# Side-chain requirements of a minibinder against a Bacillota FMN reductase-like protein

A methionine projects from a loop of the target, the NADPH-dependent FMN reductase-like domain-containing protein from Bacillota, and offers a hydrophobic foothold among more polar neighbours. A 67-residue minibinder is modelled against this site, and each variant is made from, and compared with, the current lead. All structures and outcomes here come from computed assessments of the interface, not from binding measurements.

Target sequence: MKVVAINGSPRKGGNTAQCLEVMAKEFEREGIEFEVLQPGANVKPCMACYHCLNTGSLHCVQTSDMVNEIIDKCIEADGIVLASPVYHGGIAGSMKCVLDRLMLAAGCGDNQLHHKVGAALCTLRRSGGMETYQQLLGTMDAMEMLIVTSDYWGAVHGADPGEVQQDTEGLEVVAKLARNIAWTVKVIDAAKGKIDPPETHKRTFTNFIR

Starting binder sequence: MKSEDEYINSLAEAFAGLSPEQLKETFDDLLEATGDKEAVKKVLDRLIKNYGKDDKDVVKHVEEKLK

The predicted pose of the binder on its target:
Amino acid sequence: MKVVAINGSPRKGGNTAQCLEVMAKEFEREGIEFEVLQPGANVKPCMACYHCLNTGSLHCVQTSDMVNEIIDKCIEADGIVLASPVYHGGIAGSMKCVLDRLMLAAGCGDNQLHHKVGAALCTLRRSGGMETYQQLLGTMDAMEMLIVTSDYWGAVHGADPGEVQQDTEGLEVVAKLARNIAWTVKVIDAAKGKIDPPETHKRTFTNFIR
Amino acid sequence: MKSEDEYINSLAEAFAGLSPEQLKETFDDLLEATGDKEAVKKVLDRLIKNYGKDDKDVVKHVEEKLK
């Protein structure tokens, strides 16, 4: 069983990466494969060209960054962790670019993300944690993902790289989140061939033009 | 959007907002993603016809890639 994380931080080795290292240790104990994908700052925005939907290719037409690799890994995974630093009350801008292209290419047509386990966390110095955390959850909510939570909100405090290590309560929340993810992906796997998931139907599409 | 014409129009509309440097890269991406030289040519022609995006360096770049 495999879980992938998208680290939306543009900085290598920052606080978000260190939170994901805490998750990695828990997944190792639980026998879960864990891969962290960090696209960095150089991610192009969605162009709204609809290449992905019109062709059904499950890939963005833009091939010069990590996004198509991220799409493939997310489709393959049993669980997806969305992790971002808080930038001005929301996710990092490059993370939004990833999510827009991932969601359109893999989620909006024949939804490849449905019923995957989804989880979120963010890192911050002081303010904007709840807005950012909820923004990440909203992404998964729209894709029919099975959201798994910890025993508290996934916001871990630290300014400079490494300072999250001093947020003992926050790191315990992250560790518990990883254990809940691991349990949930195992539960879903154990139910295969015993409890059929609901049928997926093509959604009715409307627009509000009057 | 299932018709080829709608597909070509959607791409041309999106590409119309790009700089010449972005267009060169994005046409390369389109060719790599589709492997369809005819579709790429149609997008270029539609971009020129409908949006006036006829930068000589972009046109030369795309046409060399289609040879």

In the starting model, binder helix 1 lies along target Met47, Cys49, His51, Asn54 and Thr55. Binder helix 2 also meets Met47, along with target Lys44 and the loop from Val61 to Ser64.

## 1. Met1 to Gln, Tyr7 to Ala and Asp29 to Leu

Binder Met1 rests against target Asn54, while Tyr7 hydrogen-bonds to His51 and covers His51, Asn54 and Thr55. Binder Asp29 contacts target Gln62 and hydrogen-bonds to Thr63. With all three replaced, the variant ranks far lower and is discarded. No reliable binding geometry emerges, plausibly because both helices lose a hydrogen-bonding group at once.

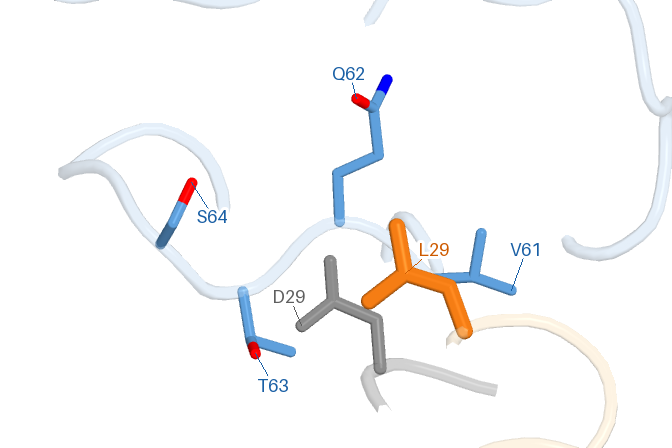
Binder Asp29 to Leu beside target Val61, Gln62, Thr63 and Ser64, with the old side chain gray, the new one orange and target residues blue. Here and below, any dashes link polar atoms that lie close in one sampled model; the text follows the consensus of the predictions, so the two can differ.

## 2. Glu13 to Arg

Binder Glu13, in helix 1, has no persistent contact with the target. The predicted effect of reversing its charge is positive, and this variant becomes the current lead. Arg13 has no steady partner either, so direct contacts do not explain the gain.

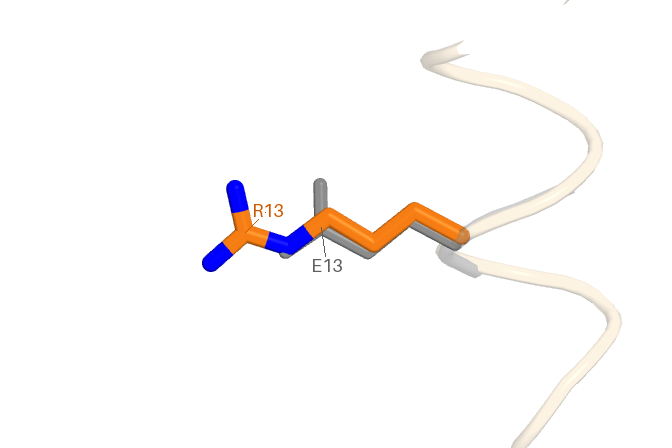
Binder Glu13 to Arg, with no target residue near enough to be drawn.

## 3. Leu18 to Met and Glu25 to Asp

Leu18, in a binder loop, touches target Met47. Glu25, in helix 2, forms a salt bridge with target Lys44 and a hydrogen bond with Ser64. Predicted binding is weaker, and neither mutation is kept. Met18 still meets Met47, but Asp25 loses both polar partners, suggesting that its shorter side chain cannot span the gap.

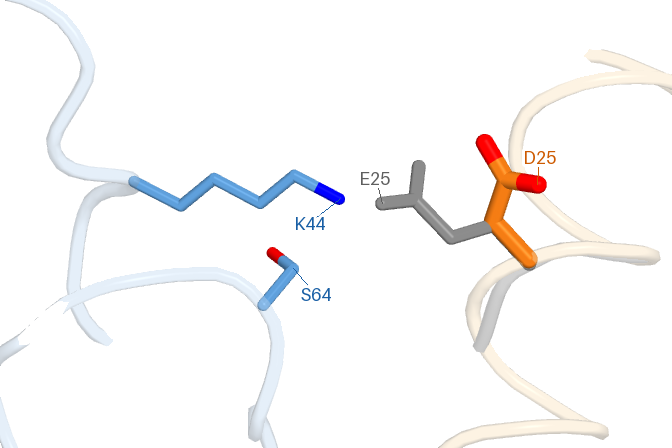
Binder Glu25 to Asp, with target Lys44 and Ser64.

## 4. Asp29 to Leu

The mutation at binder Asp29, which lies against target Gln62 and bonds to Thr63, now appears alone. The variant ranks far lower and is dropped. The binder can no longer be placed with confidence, so this change alone could account for variant 1. Leucine is similar in size to aspartate, but its side chain cannot accept the hydrogen bond that this loop appears to require.

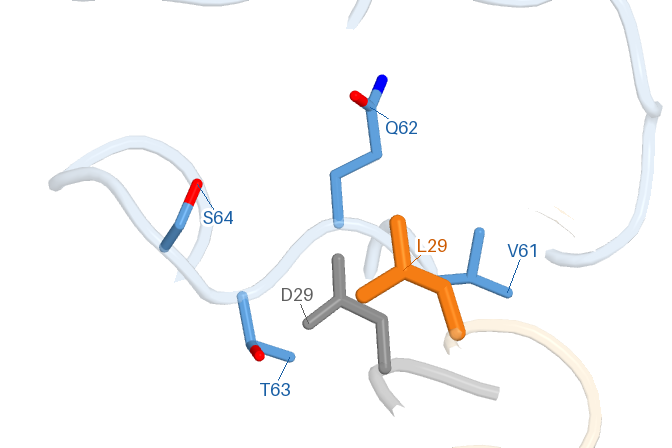
Binder Asp29 to Leu, facing target Val61, Gln62, Thr63 and Ser64.

## 5. Met1 to Pro and Ser3 to Asp

In the binder's N-terminal loop, Met1 contacts target Asn54 and Ser3 has no regular partner. The pair of mutations ranks higher and is carried forward. Pro1 only grazes target Asn54 and Thr55, and Asp3 makes no lasting contact. Proline's rigidity or a negative charge near the start of helix 1 may steady the binder itself, although the contacts do not establish this.

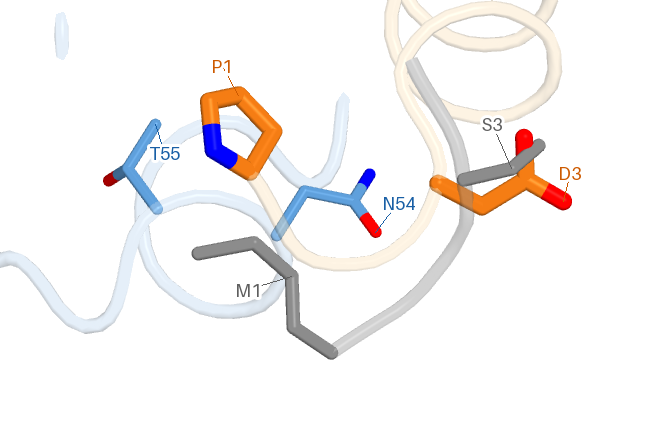
Binder Met1 to Pro and Ser3 to Asp near target Asn54 and Thr55, with the old binder laid onto the new pose.

## 6. Ser10 to Gln and Ala39 to Ile

Binder Ser10, in helix 1, hydrogen-bonds to the backbone of target Cys49, whereas Ala39, in helix 3, is outside the interface. Predicted binding is stronger, and both mutations enter the current lead. Gln10 lies against target Tyr50 and hydrogen-bonds to Asn54, while Ile39 gains no partner. Glutamine's longer reach is a likely explanation, though Ile39 could contribute through the fold.

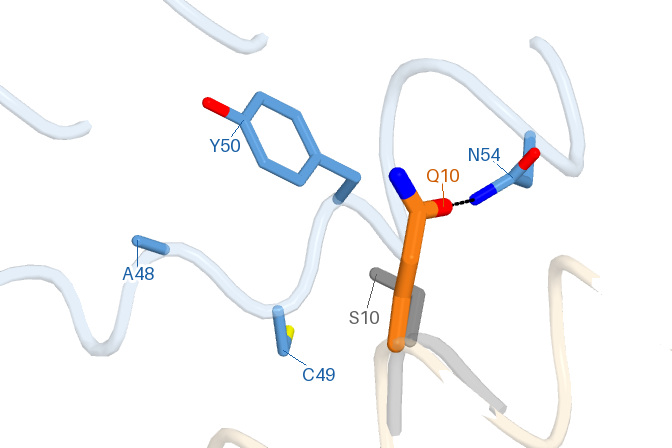
Binder Ser10 to Gln among target Ala48, Cys49, Tyr50 and Asn54.

## 7. Gln10 to Asn, Ala14 to Phe and Leu18 to Phe

Binder Gln10 engages target Tyr50 and Asn54, Ala14 sits against Met47 and Cys49, and Leu18 touches Met47. The predicted effect is strongly negative, so the current lead stands. No dependable model of the complex results. A phenyl ring may not fit where alanine approaches the target so closely, but the other two mutations may share responsibility.

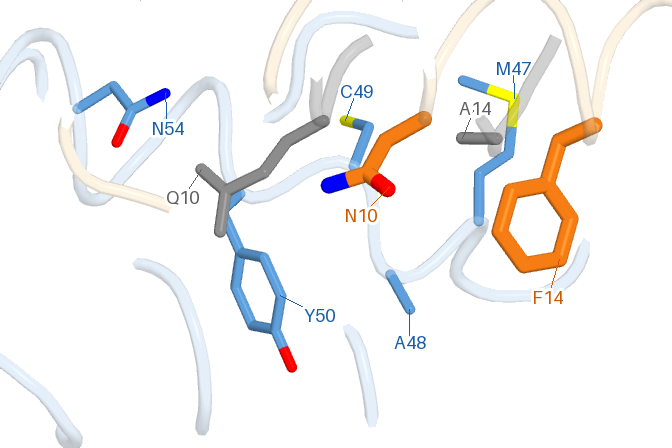
Binder Ala14 to Phe and Gln10 to Asn, with target Met47, Ala48, Cys49, Tyr50 and Asn54.

## 8. Thr26 to Val and Asp29 to Glu

On binder helix 2, Thr26 contacts target Met47, and Asp29 meets Gln62 and Thr63. The ranking is essentially unchanged, and the variant is not adopted. Val26 keeps the Met47 contact, while Glu29 stays against Gln62 and bonds to the Thr63 backbone. Binder Phe15 replaces Leu18 at Met47, and Ala33 leaves target Val61. Preserving shape at position 26 and charge at position 29 probably makes the pair tolerable.

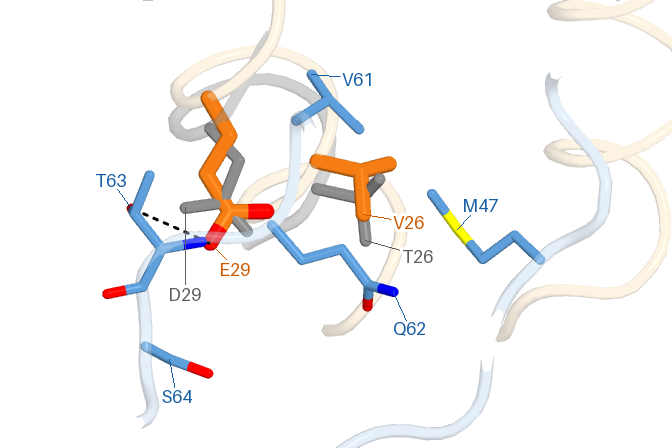
Binder Asp29 to Glu and Thr26 to Val, with target Met47, Val61, Gln62, Thr63 and Ser64.

## 9. Pro1 to Met, Ala14 to Glu and Ile48 to Leu

In the current lead, Pro1 rests on target Asn54, Ala14 adjoins Met47 and Cys49, and Ile48 of helix 3 has no steady target contact. Predicted binding is much weaker, and the mutations are rejected. The binder's position becomes uncertain. As in variant 7, enlarging Ala14 is the suspected cause, here with a charge pressed against nonpolar side chains, but neither variant isolates it.

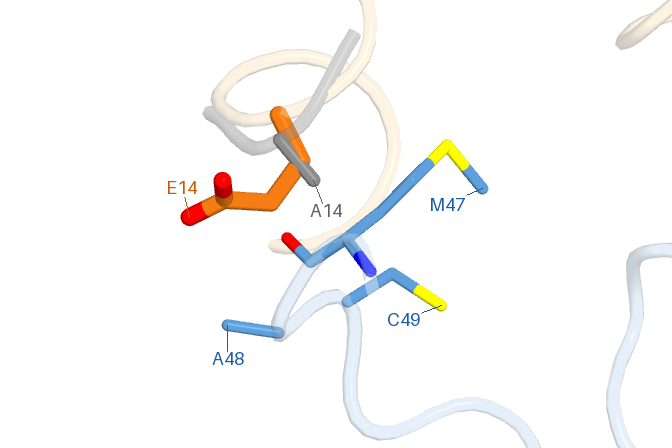
Binder Ala14 to Glu beside target Met47, Ala48 and Cys49.

## 10. Leu23 to Arg, Asp29 to Glu and Glu32 to Asn

Along binder helix 2, Leu23 has no stable target partner, Asp29 engages target Gln62 and Thr63, and Glu32 by now only brushes Thr63. This combination ranks higher and becomes the current lead.

Glu29 retains Gln62 and hydrogen-bonds to the backbone of Thr63 and Ser64, while Arg23 and Asn32 make no steady contact. Binder Phe15 takes over from Leu18 at target Met47, Glu25 loses its bond to Ser64, and Ala33 leaves Val61. The longer acid may fit the loop backbone better, but it brings no net gain in variant 8, so the accompanying mutations probably matter.

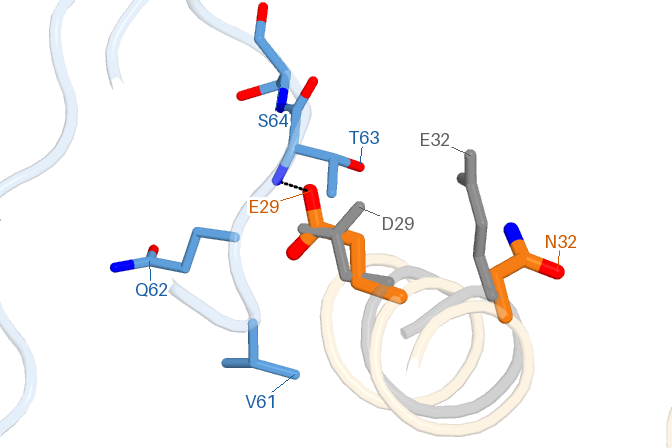
Binder Asp29 to Glu and Glu32 to Asn, with target Val61, Gln62, Thr63 and Ser64.

## 11. Gln10 to Glu and Glu29 to Asp

Binder Gln10 contacts target Tyr50 and Asn54, and Glu29 spans Gln62 to Ser64. The predicted effect is negative, and both existing residues are retained. Glu10 keeps the same partners, whereas Asp29 touches Val61 and bonds to Thr63 without reaching Ser64. Binder Pro1 also parts from Asn54. Either the shorter reach at position 29 or the new charge at position 10 could be responsible.

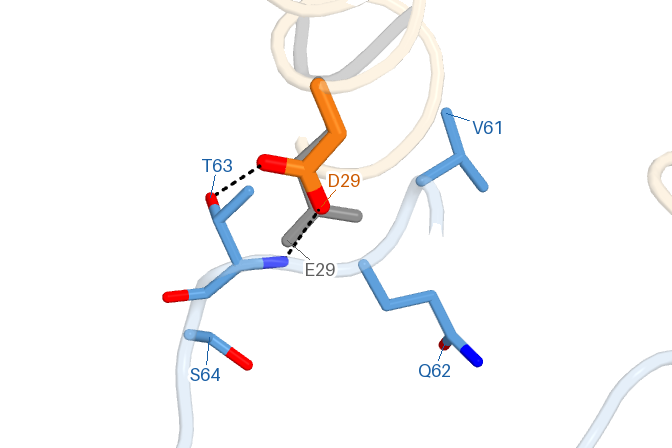
Binder Glu29 to Asp, alongside target Val61, Gln62, Thr63 and Ser64.

## 12. Pro1 to Met and Gln10 to Ser

These mutations restore starting residues where binder Pro1 touches target Asn54 and Gln10 bridges Tyr50 and Asn54. The variant ranks lower and is set aside. Met1 has no steady contact, and Ser10 only skims target Cys49 and Tyr50. This agrees with the inference from variant 6 that length helps at position 10, although the loss of proline may also count.

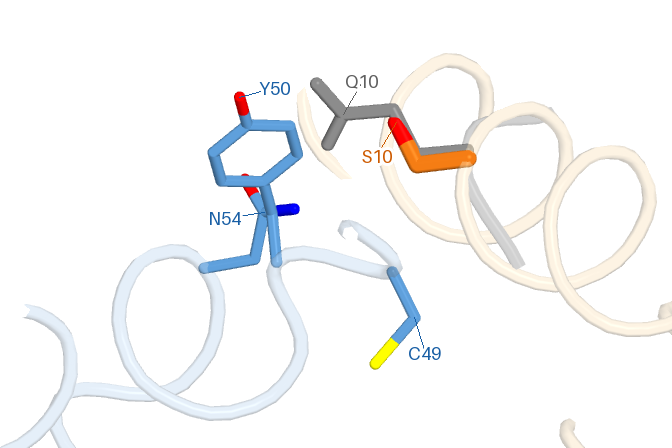
Binder Gln10 to Ser, with target Cys49, Tyr50 and Asn54.

## 13. Pro1 to Met, Gln10 to Glu and Glu21 to Lys

Binder Pro1 and Gln10 share target Asn54, Gln10 also meets Tyr50, and Glu21 of helix 2 has no regular partner. Predicted binding is weaker, leaving the current lead in place. Met1 and Glu10 preserve the contacts, Lys21 adds none, and binder Glu29 gains target Val61. The contacts do not explain the decline, though the charge on Glu10 is again a candidate.

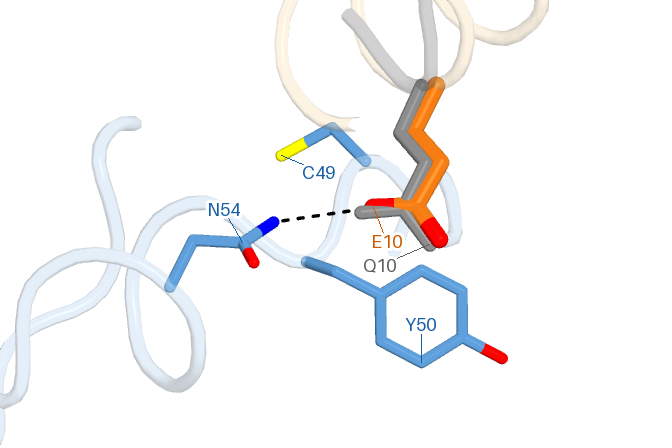
Binder Gln10 to Glu near target Cys49, Tyr50 and Asn54.

## 14. Asp5 to Ser, Gln10 to Glu and Arg23 to Ile

Binder Asp5, in helix 1, and Arg23 lack lasting target contacts, while Gln10 engages target Tyr50 and Asn54. The result ranks lower and is not kept. Glu10 holds the same partners, and Ser5 and Ile23 acquire none. Binder Leu18 replaces Phe15 at target Met47, and Glu29 adds Val61. Variants 11, 13 and 14 all contain Glu10, suggesting a preference for a neutral amide that can donate as well as accept hydrogen bonds, although none tests this alone.

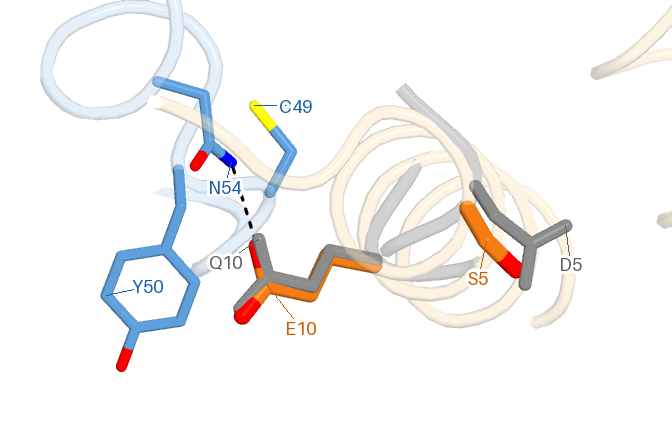
Binder Gln10 to Glu and Asp5 to Ser, with target Cys49, Tyr50 and Asn54.

## 15. Leu18 to Ile and Glu29 to Thr

Binder Leu18 now has only marginal contact with target Met47, whereas Glu29 lies on Gln62 and bonds to the Thr63 and Ser64 backbone. A large negative predicted effect rules the variant out. The complex has no well-defined arrangement. Threonine is probably too short, and lacks the charge, to replace glutamate, though Ile18 may contribute.

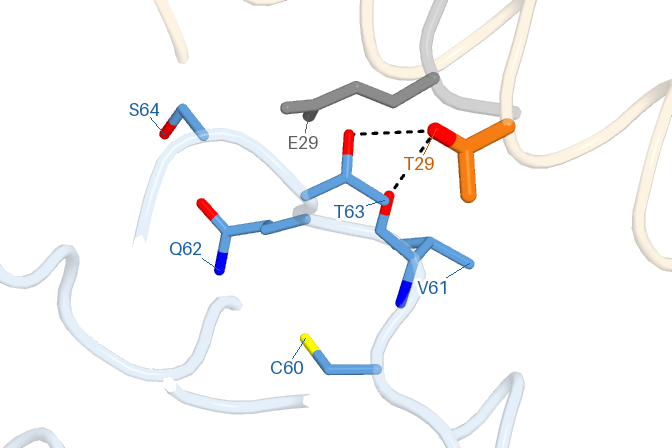
Binder Glu29 to Thr, with target Cys60, Val61, Gln62, Thr63 and Ser64.

## 16. Tyr7 to Glu and Glu29 to Met

Binder Tyr7 covers target His51, Asn54 and Thr55 and hydrogen-bonds to His51, while Glu29 holds the loop from Gln62 to Ser64. The variant ranks far below the current lead, which is retained. No trustworthy placement is found. Methionine offers length without a carboxylate, and glutamate lacks tyrosine's broad ring, so both helices may lose their hold.

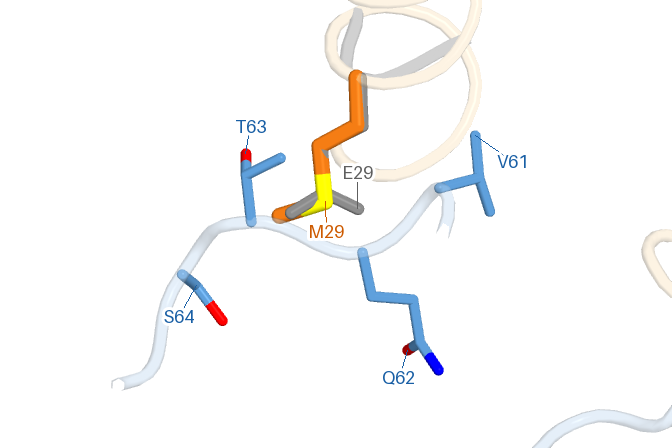
Binder Glu29 to Met near target Val61, Gln62, Thr63 and Ser64, with the variant laid onto the earlier design's pose.

## The final design and what the predictions favor

Variant 10 is the best design overall, ranking far higher than the start with a confidently predicted interface. It carries Met1 to Pro, Ser3 to Asp, Ser10 to Gln, Glu13 to Arg, Leu23 to Arg, Asp29 to Glu, Glu32 to Asn and Ala39 to Ile.

Final binder sequence: PKDEDEYINQLARAFAGLSPEQRKETFDELLNATGDKEIVKKVLDRLIKNYGKDDKDVVKHVEEKLK

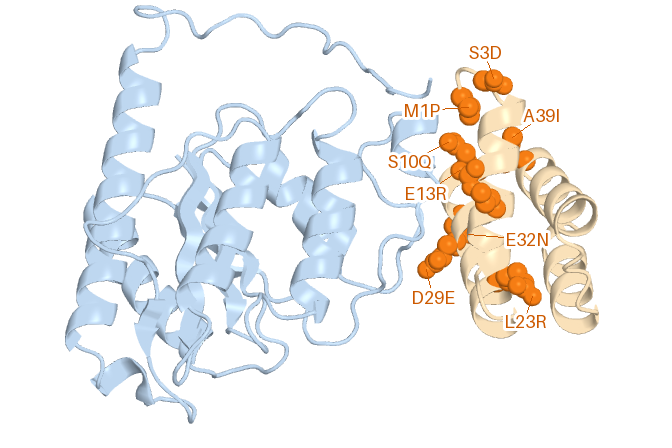
The whole final complex, with the target pale blue, the binder pale orange and side chains that differ from the start as orange spheres.

The predictions most clearly favor a carboxylate at binder position 29, facing target Gln62 to Ser64, with glutamate in the best design. They also favor glutamate at position 25, long enough to reach target Lys44, and neutral glutamine at position 10, against Tyr50 and Asn54. Binder Tyr7 provides a hydrogen-bonding aromatic ring at target His51, although it is only ever replaced together with the acid at position 29.

The remaining packing comes from binder Ala14, Phe15 and Thr26 around target Met47, Leu11 and Ala14 on Cys49, and Leu30 on Val61. Arg13 is favored without steady contact, and Pro1 only in combination with other changes.

The predictions argue against leucine at position 29 and, on the less direct evidence of combined mutations, against other uncharged residues there, bulk or charge at position 14, a shorter acid at position 25, and a short or acidic side chain at position 10.